Nanobody substitutions at a loop-rich site on a bacterial WD40 repeat protein

A surface that mixes aromatic rings with charged and small polar side chains poses a double problem: a binder must cover the rings while giving partners to the polar groups it takes out of water. The site studied here, on a bacterial WD40 repeat domain-containing protein, was such a surface, and the binder was a nanobody (VHH).

Target sequence, possibly a single domain of the protein: MRKINLPRTSERIRGISLPENGFLYVCDYDEVFKVIIGDESEAEILDDDPYEFMDSLPHSLGISGGKPLLEINGNKISYDFKSSNDSVSVNCNIAGVESIIEFSTFSGDWFAASFSPCGKYIVLAEPYDVELYEV

Starting nanobody: QVQLVESGGALVQPGGSLRLSCAASGFTGEPIQFRWYRQAPGKEREWVAGMKVENRLTSYEDSVKGRFTISRDDARNTVYLQMNSLKPEDTAVYYCNVLKDEQYWGQGTQVTVSS

Computed backbone of the complex, before any changes:
């Protein structure tokens, strides 16, 4: 799996969408960012209200507690996050190959990891960081 | 033997500035994060700022954003917290924290913001 570099969008993330159609959304308390995935990922600010925008998303993670996709196309991820822990090991089984993604949180308020709906990506997020991996 | 030694805590007036230092030694290999926490009397310890070593990504708790800056001097293996525009609410014991194979803590340094 390859880590994809994402631009800095927000100081405090309220929620994110799962990657679809080559992008994902990042919402803080004031702004909606559209992050275009690529070798040099870019972000643009949308004119949408972040609270209404997040409610409209079919697949989201964040403070409101979306459902992560932990299994897709025979691939699986699993992790155990507790708010008292600052380090999370995400166990991955991709095409029968075991691996681990190590992730550290800044605040420990929330953490989620999920496949994208198409199965191309794994996203990891907490209030102050988002990491993306290509499967 | 891992050691974290904080310094720089003092009594300052509101609006003043302080720079805290944390000298880190005894690590084998690179840490994952450097962090600052604080604990006011009668309150739980709270995260203030952090820096991931791999990409130098920094982040701050909302109440200190724009006023505090975490930084690192790799040559001296020292982490700093620059605190500007200090408020009475910033009064606390400040702790240096390093995340690696486990968490490592300093003894803390007292910051008091009072007229």
């Amino acid at each position: 799996m390859r880590k994809i570099n994402l631009p800095r969008t927000s100081e405090r993330i309220r929620g994110i969408s799962l990657p679809e159609n080559g992008f994902l959304y990042v919402c803080d308390y004031d702004e909606v960012f559209k992050v275009i995935i690529g070798d040099e990922s870019e972000a643009e600010i949308l004119d949408d209200d972040p609270y209404e925008f997040m409610d409209s998303l079919p697949h989201s993670l964040g403070i409101s507690g979306g459902k992560p996709l932990l299994e897709i196309n025979g691939n699986k991820i699993s992790y155990d996050f507790k708010s008292s822990n600052d380090s999370v090991s995400v166990n991955c089984n991709i095409a029968g190959v075991e691996s681990i993604i190590e992730f550290s949180t800044f605040s420990g308020d929330w953490f989620a990891a999920s496949f994208s709906p198409c199965g191309k990506y794994i996203v990891l997020a907490e209030p102050y960081d988002v990491e993306l991996y290509e499967v | 033997q891992v050691q974290l030694v904080e310094s720089g805590g003092a009594l300052v007036q509101p609006g003043g500035s302080l720079r805290l230092s944390c000298a880190a030694s005894g690590f084998t290999g690179e840490p994952i994060q450097f962090r600052w926490y604080r604990q006011a009397p009668g309150k739980e310890r709270e995260w203030v700022a952090g820096m991931k070593v791999e990409n130098r990504l920094t982040s701050y708790e909302d109440s200190v954003k724009g006023r505090f800056t975490i930084s690192r001097d790799d040559a001296r293996n020292t982490v700093y917290l620059q605190m500007n525009s200090l408020k009475p609410e910033d009064t606390a014991v400040y702790y240096c924290n390093v995340l690696k194979d486990e968490q490592y803590w300093g003894q803390g340094t007292q910051v008091t913001v009072s007229s």

All structures and changes in binding came from computation, not from measurement. Each step altered the working design, the best sequence up to that point, and was compared with it.

Step 1 combined G50W and T58Y in the binder's CDR2 loop. Gly50 had grazed target Phe106, and the backbone of Thr58 had hydrogen-bonded to target Arg8. The pair was computed to be strongly unfavorable. No reliable binding pose emerged; crowding by the added rings was plausible, but this step could not separate their effects.

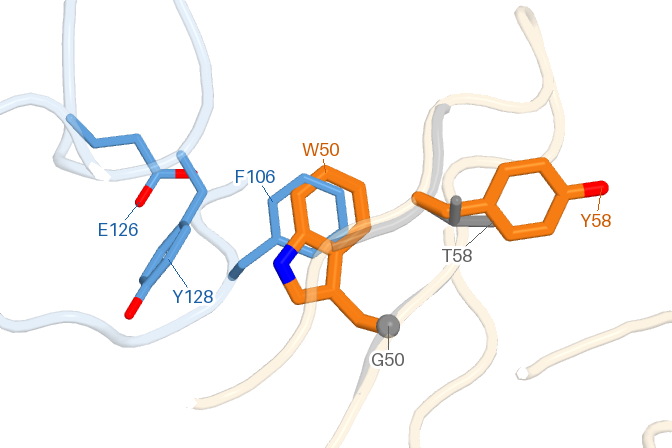
G50W and T58Y overlaid on the earlier pose, with old side chains in gray, new ones in orange, and target Phe106, Glu126 and Tyr128 in blue. Each close-up shows one of several predicted models, with close polar atoms joined by dashes; some don't hold up in repeat predictions, and the text doesn't count them.

Step 2, Q103N, shortened a CDR3 glutamine that hydrogen-bonded to target Asp86. The substitution was predicted to be harmless but brought no gain, so Gln103 stayed. Asparagine bonded to the same aspartate, suggesting that an amide of either length could reach it.

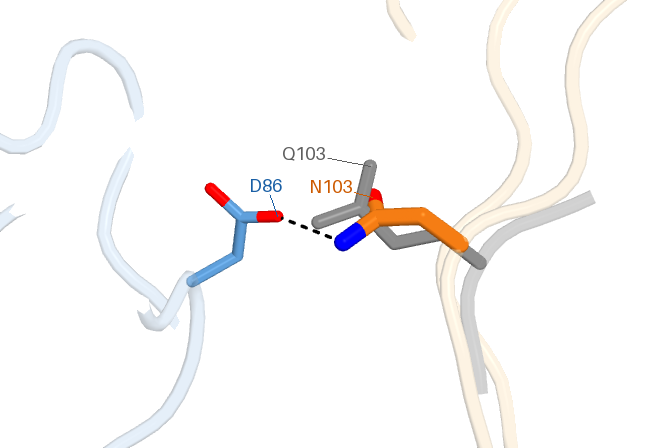
Q103N beside target Asp86.

In step 3, L57F and S59K changed CDR2, where Leu57 had rested against target Arg8, Phe106 and Asp129, and Ser59 against target Phe106 and Tyr128. The variant was a poorer predicted binder. Its placement was uncertain, leaving extra bulk or a positive charge near target Arg8 as possible causes.

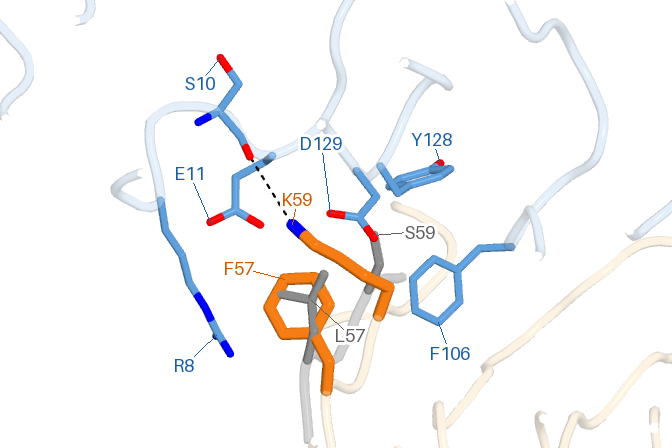
L57F and S59K with target Arg8, Glu11, Phe106, Tyr128 and Asp129.

Step 4 paired T58S with S59V, trimming the threonine whose backbone bonded to target Arg8 and replacing the serine beside target Phe106 and Tyr128. This design came out behind in the prediction. It gave no dependable contacts to explain why, although valine may have fitted less easily than the smaller, polar serine.

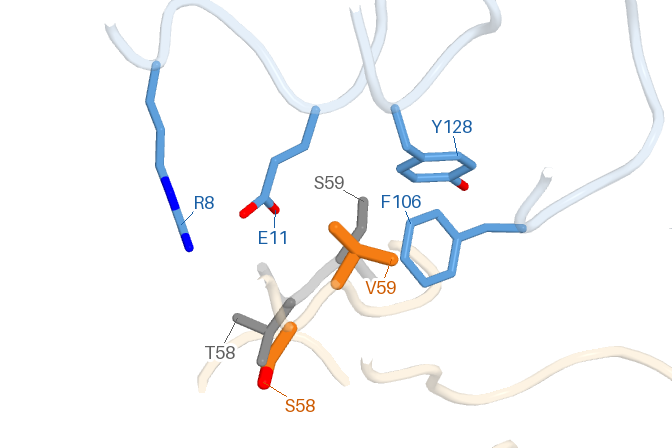
T58S and S59V near target Arg8, Glu11, Phe106 and Tyr128.

Step 5 introduced R35G and S59D. Arg35 in CDR1 had formed a salt bridge with target Asp86, while Ser59 had lain against the target's aromatic pair, Phe106 and Tyr128. Together the substitutions were predicted to be severely damaging, and the complex could not be modelled with confidence. Loss of the salt bridge and burial of a carboxylate against the rings could each have contributed.

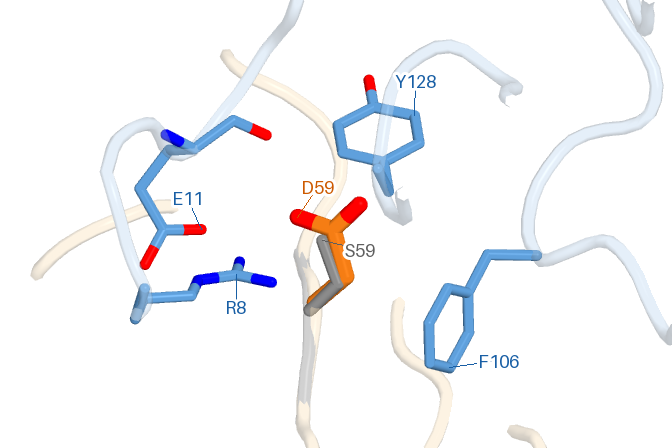
S59D superimposed on the earlier pose, with target Arg8, Glu11, Phe106 and Tyr128.

In step 6, G50D and E54Y replaced CDR2 residues that only brushed target Phe106 and Lys3, respectively. The prediction put this variant far behind. No trustworthy pose was found; aspartate may have lacked room or water at position 50, but the tyrosine could not be excluded as a cause.

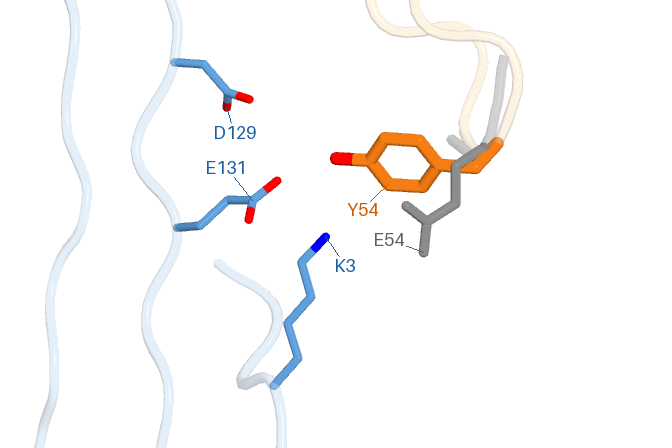
E54Y placed on the earlier pose, near target Lys3, Asp129 and Glu131.

Step 7 made L57W and S59R, enlarging the leucine that touched target Arg8, Phe106 and Asp129 and the serine that touched the aromatic pair. The combination was computed to be unfavorable. Trp57 made only glancing contact with target Phe106 and Asp129. Arg59 lay against target Glu11, Phe106 and Tyr128 and hydrogen-bonded to the Tyr128 backbone, but sat close to the like charge of target Arg8. Binder Arg35 gained a hydrogen bond to the backbone of target Thr105. Looser packing and repulsion probably outweighed the added bonds.

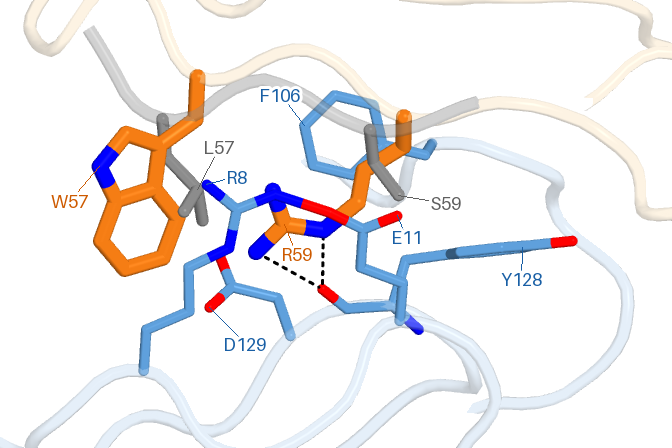
L57W and S59R among target Arg8, Glu11, Phe106, Tyr128 and Asp129.

Step 8 applied G50W alone to the glycine at the edge of target Phe106. The result was a much poorer predicted binder, with no reliable pose. Tryptophan was therefore enough for a large predicted loss without T58Y. Together with the aspartate variant, this suggested that position 50 had little room for a side chain.

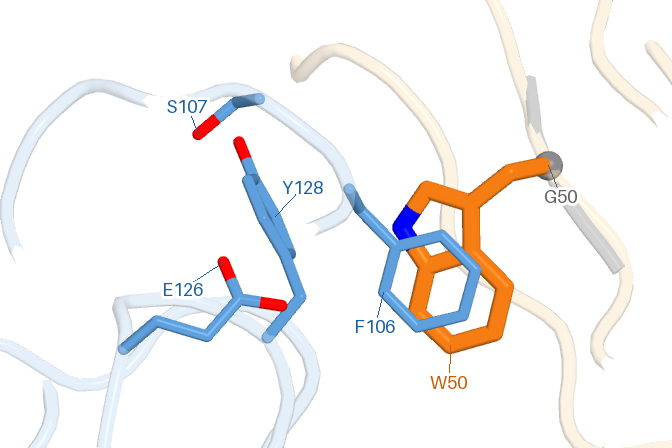
G50W overlaid on the earlier pose, with target Phe106, Ser107, Glu126 and Tyr128.

Step 9 combined F34V in CDR1 with K100D in CDR3, where neither original residue had a consistent target contact. The pair was predicted to be advantageous, and both substitutions entered the working design. The new residues also lacked steady contacts, so these did not explain the gain. An effect on loop shape or overall charge was possible, and neither substitution could be credited alone.

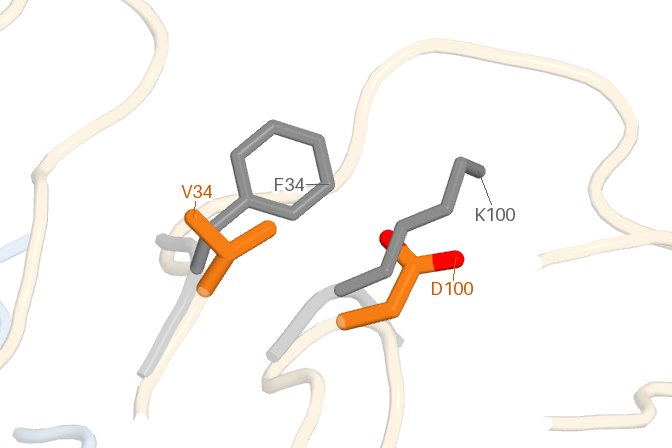
F34V and K100D, with no target residue near enough to be drawn.

In step 10, G50L and L99R replaced the glycine bordering target Phe106 and a CDR3 leucine that leaned on target Asp86. The variant came out far behind the updated working design in the prediction and could not be placed confidently. Although arginine can pair with aspartate, any such benefit seemed to be outweighed by crowding at one or both positions.

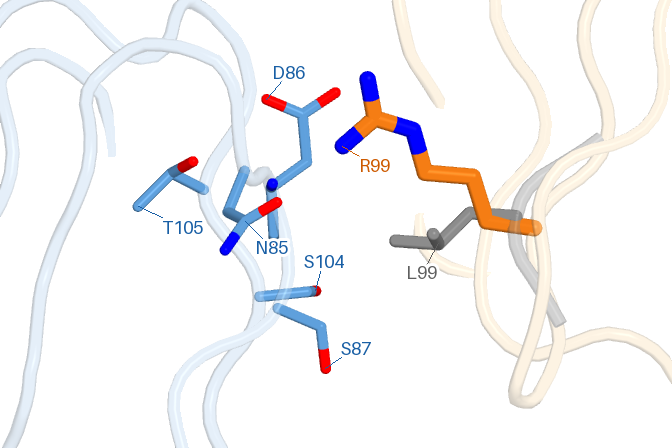
L99R superimposed on the earlier pose, with target Asn85, Asp86, Ser87, Ser104 and Thr105.

Step 11, L99Y, exchanged the leucine against target Asp86 for an aromatic residue. This was predicted to be very harmful. Without a dependable pose, the reason remained a guess: the long, rigid side chain may not have fitted beside the target loop.

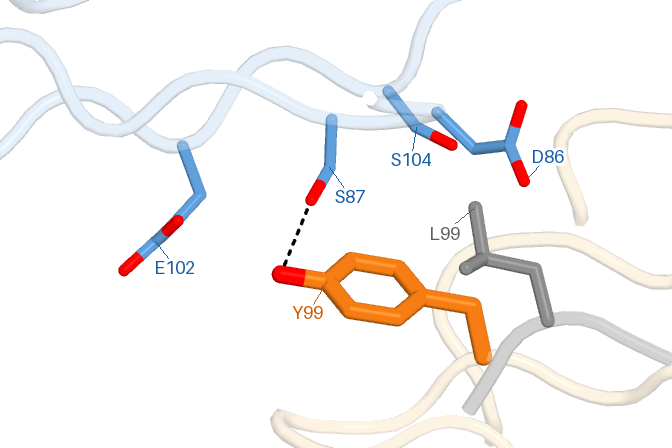
L99Y near target Asp86, Ser87, Glu102 and Ser104.

Step 12 made K52F in CDR2. Lys52 had formed a salt bridge with target Asp129, hydrogen-bonded to the backbone of target Ser104 and lain along target Phe106. The substitution was computed to be highly unfavorable, and no convincing complex emerged. Phenylalanine could offer nonpolar surface but neither polar interaction, which probably accounted for the loss.

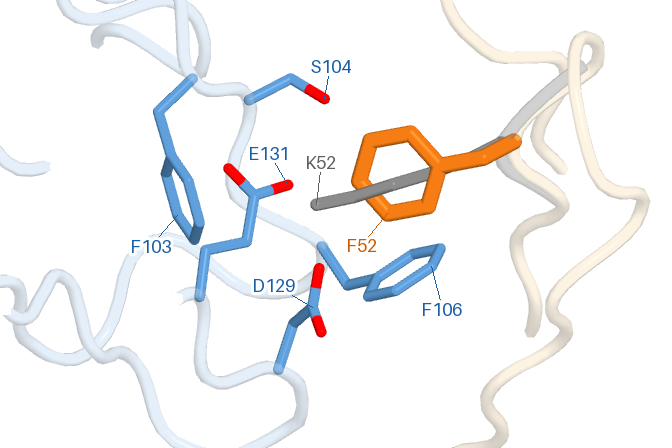
K52F placed on the earlier pose, with target Phe103, Ser104, Phe106, Asp129 and Glu131.

Step 13, L99G, removed the leucine side chain that met target Asp86. This design was a far poorer predicted binder, and its pose was uncertain. Glycine may have left a gap or loosened CDR3, so avoiding bulk was apparently not the only requirement at this position.

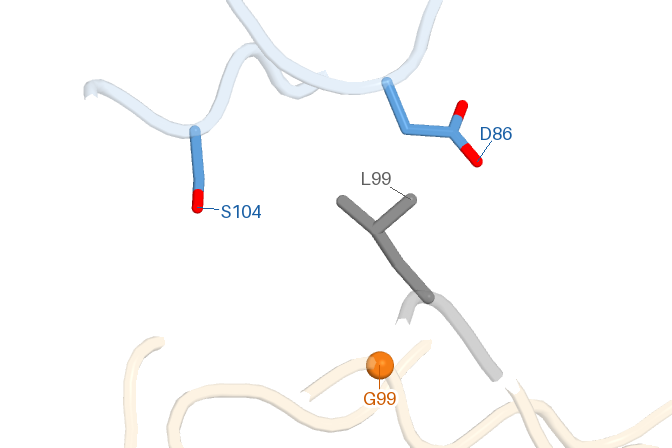
L99G beside target Asp86 and Ser104.

Step 14, L99V, replaced the same leucine against target Asp86 with a shorter, branched residue. The substitution was computed to be strongly favorable and joined the working design. Val99 rested against target Asn85, and the backbone of binder Asp100 gained a hydrogen bond to that residue. Binder Arg35 and Trp47 picked up hydrogen bonds to the backbone of target Phe106, the Trp47 bond having also been present at the start. Packing was lost between binder Gln33, Leu57 and Ser59 and target Ser104, Asp129 and Tyr128, respectively. Valine may have let the binder settle into better hydrogen bonding, supplying the support that glycine lacked without the reach of leucine, arginine or tyrosine.

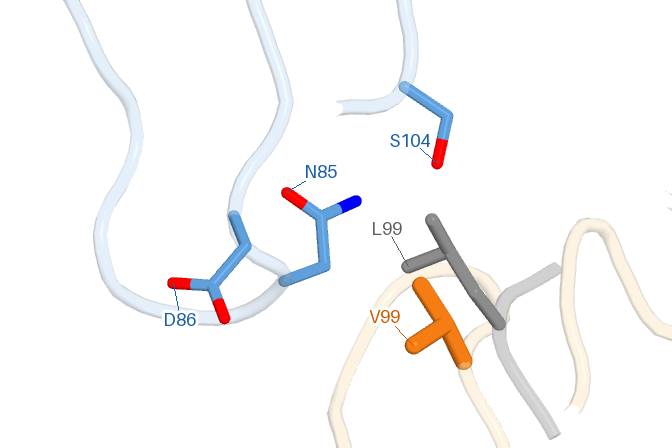
L99V with target Asn85, Asp86 and Ser104.

In step 15, S59Y changed the CDR2 serine, which now lay against target Phe106 only. It was predicted to be severely damaging, with no reliable pose. A ring might have stacked with the target's aromatic residues, but this result and the earlier paired substitutions at Ser59 were more consistent with limited space.

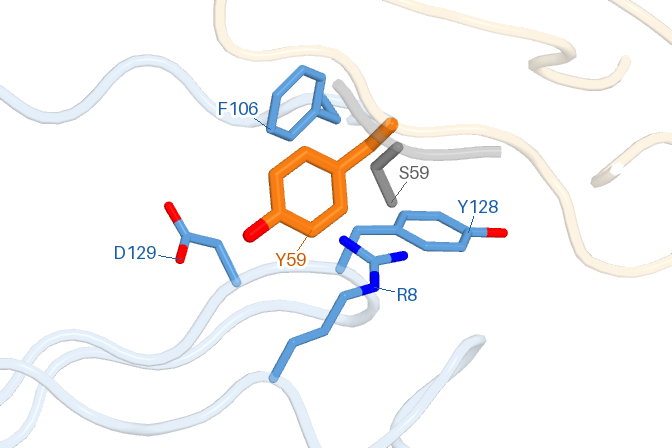
S59Y near target Arg8, Phe106, Tyr128 and Asp129.

Step 16 applied R35G alone, removing the arginine that paired with target Asp86 and hydrogen-bonded to the backbone of target Phe106. The variant fell far behind in the prediction and could not be positioned with confidence. As in step 5, but now without S59D, the likely cause was the loss of a charged anchor.

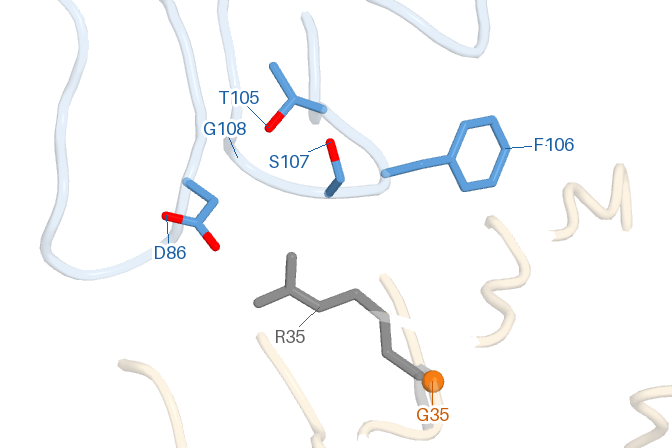
R35G overlaid on the earlier pose, with target Asp86, Thr105, Phe106, Ser107 and Gly108.

The best design overall came from step 14 and carried F34V, L99V and K100D. It was a far better predicted binder than the starting nanobody, although its interface was modelled with only moderate confidence.

Final nanobody: QVQLVESGGALVQPGGSLRLSCAASGFTGEPIQVRWYRQAPGKEREWVAGMKVENRLTSYEDSVKGRFTISRDDARNTVYLQMNSLKPEDTAVYYCNVVDDEQYWGQGTQVTVSS

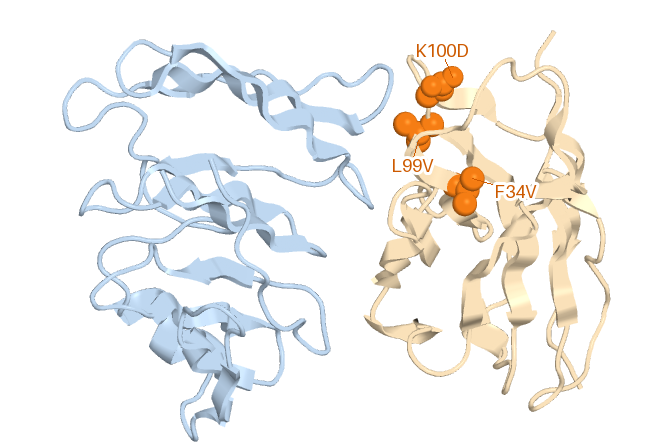
The whole final complex, with the target in pale blue, the binder in pale orange and the side chains that differ from the start as orange spheres.

The predictions favored a binder that surrounded target Phe106 and met the nearby aspartates with positive charges. Binder Gln33, Trp47, Lys52, Leu57 and Ser59 enclosed Phe106, with Trp47 also covering target Ser107 and Tyr128, although Gln33 and Trp47 were never varied. Binder Arg35 and Lys52 paired with target Asp86 and Asp129, respectively, and also bonded to target backbone, roles suited to long, basic side chains. Against the target stretch from Ser83 to Asp86, the preference was for compact, nonpolar valine at binder position 99, while either amide was tolerated at 103. Val34 and Asp100 were supported only as a pair.

The predictions also favored keeping glycine at binder position 50, a small serine at 59 and, less certainly, leucine at 57. The changes to avoid were removing either basic anchor, adding bulk at 50 or 59, putting tyrosine or glycine at 99 and, probably, bringing a positive charge close to target Arg8.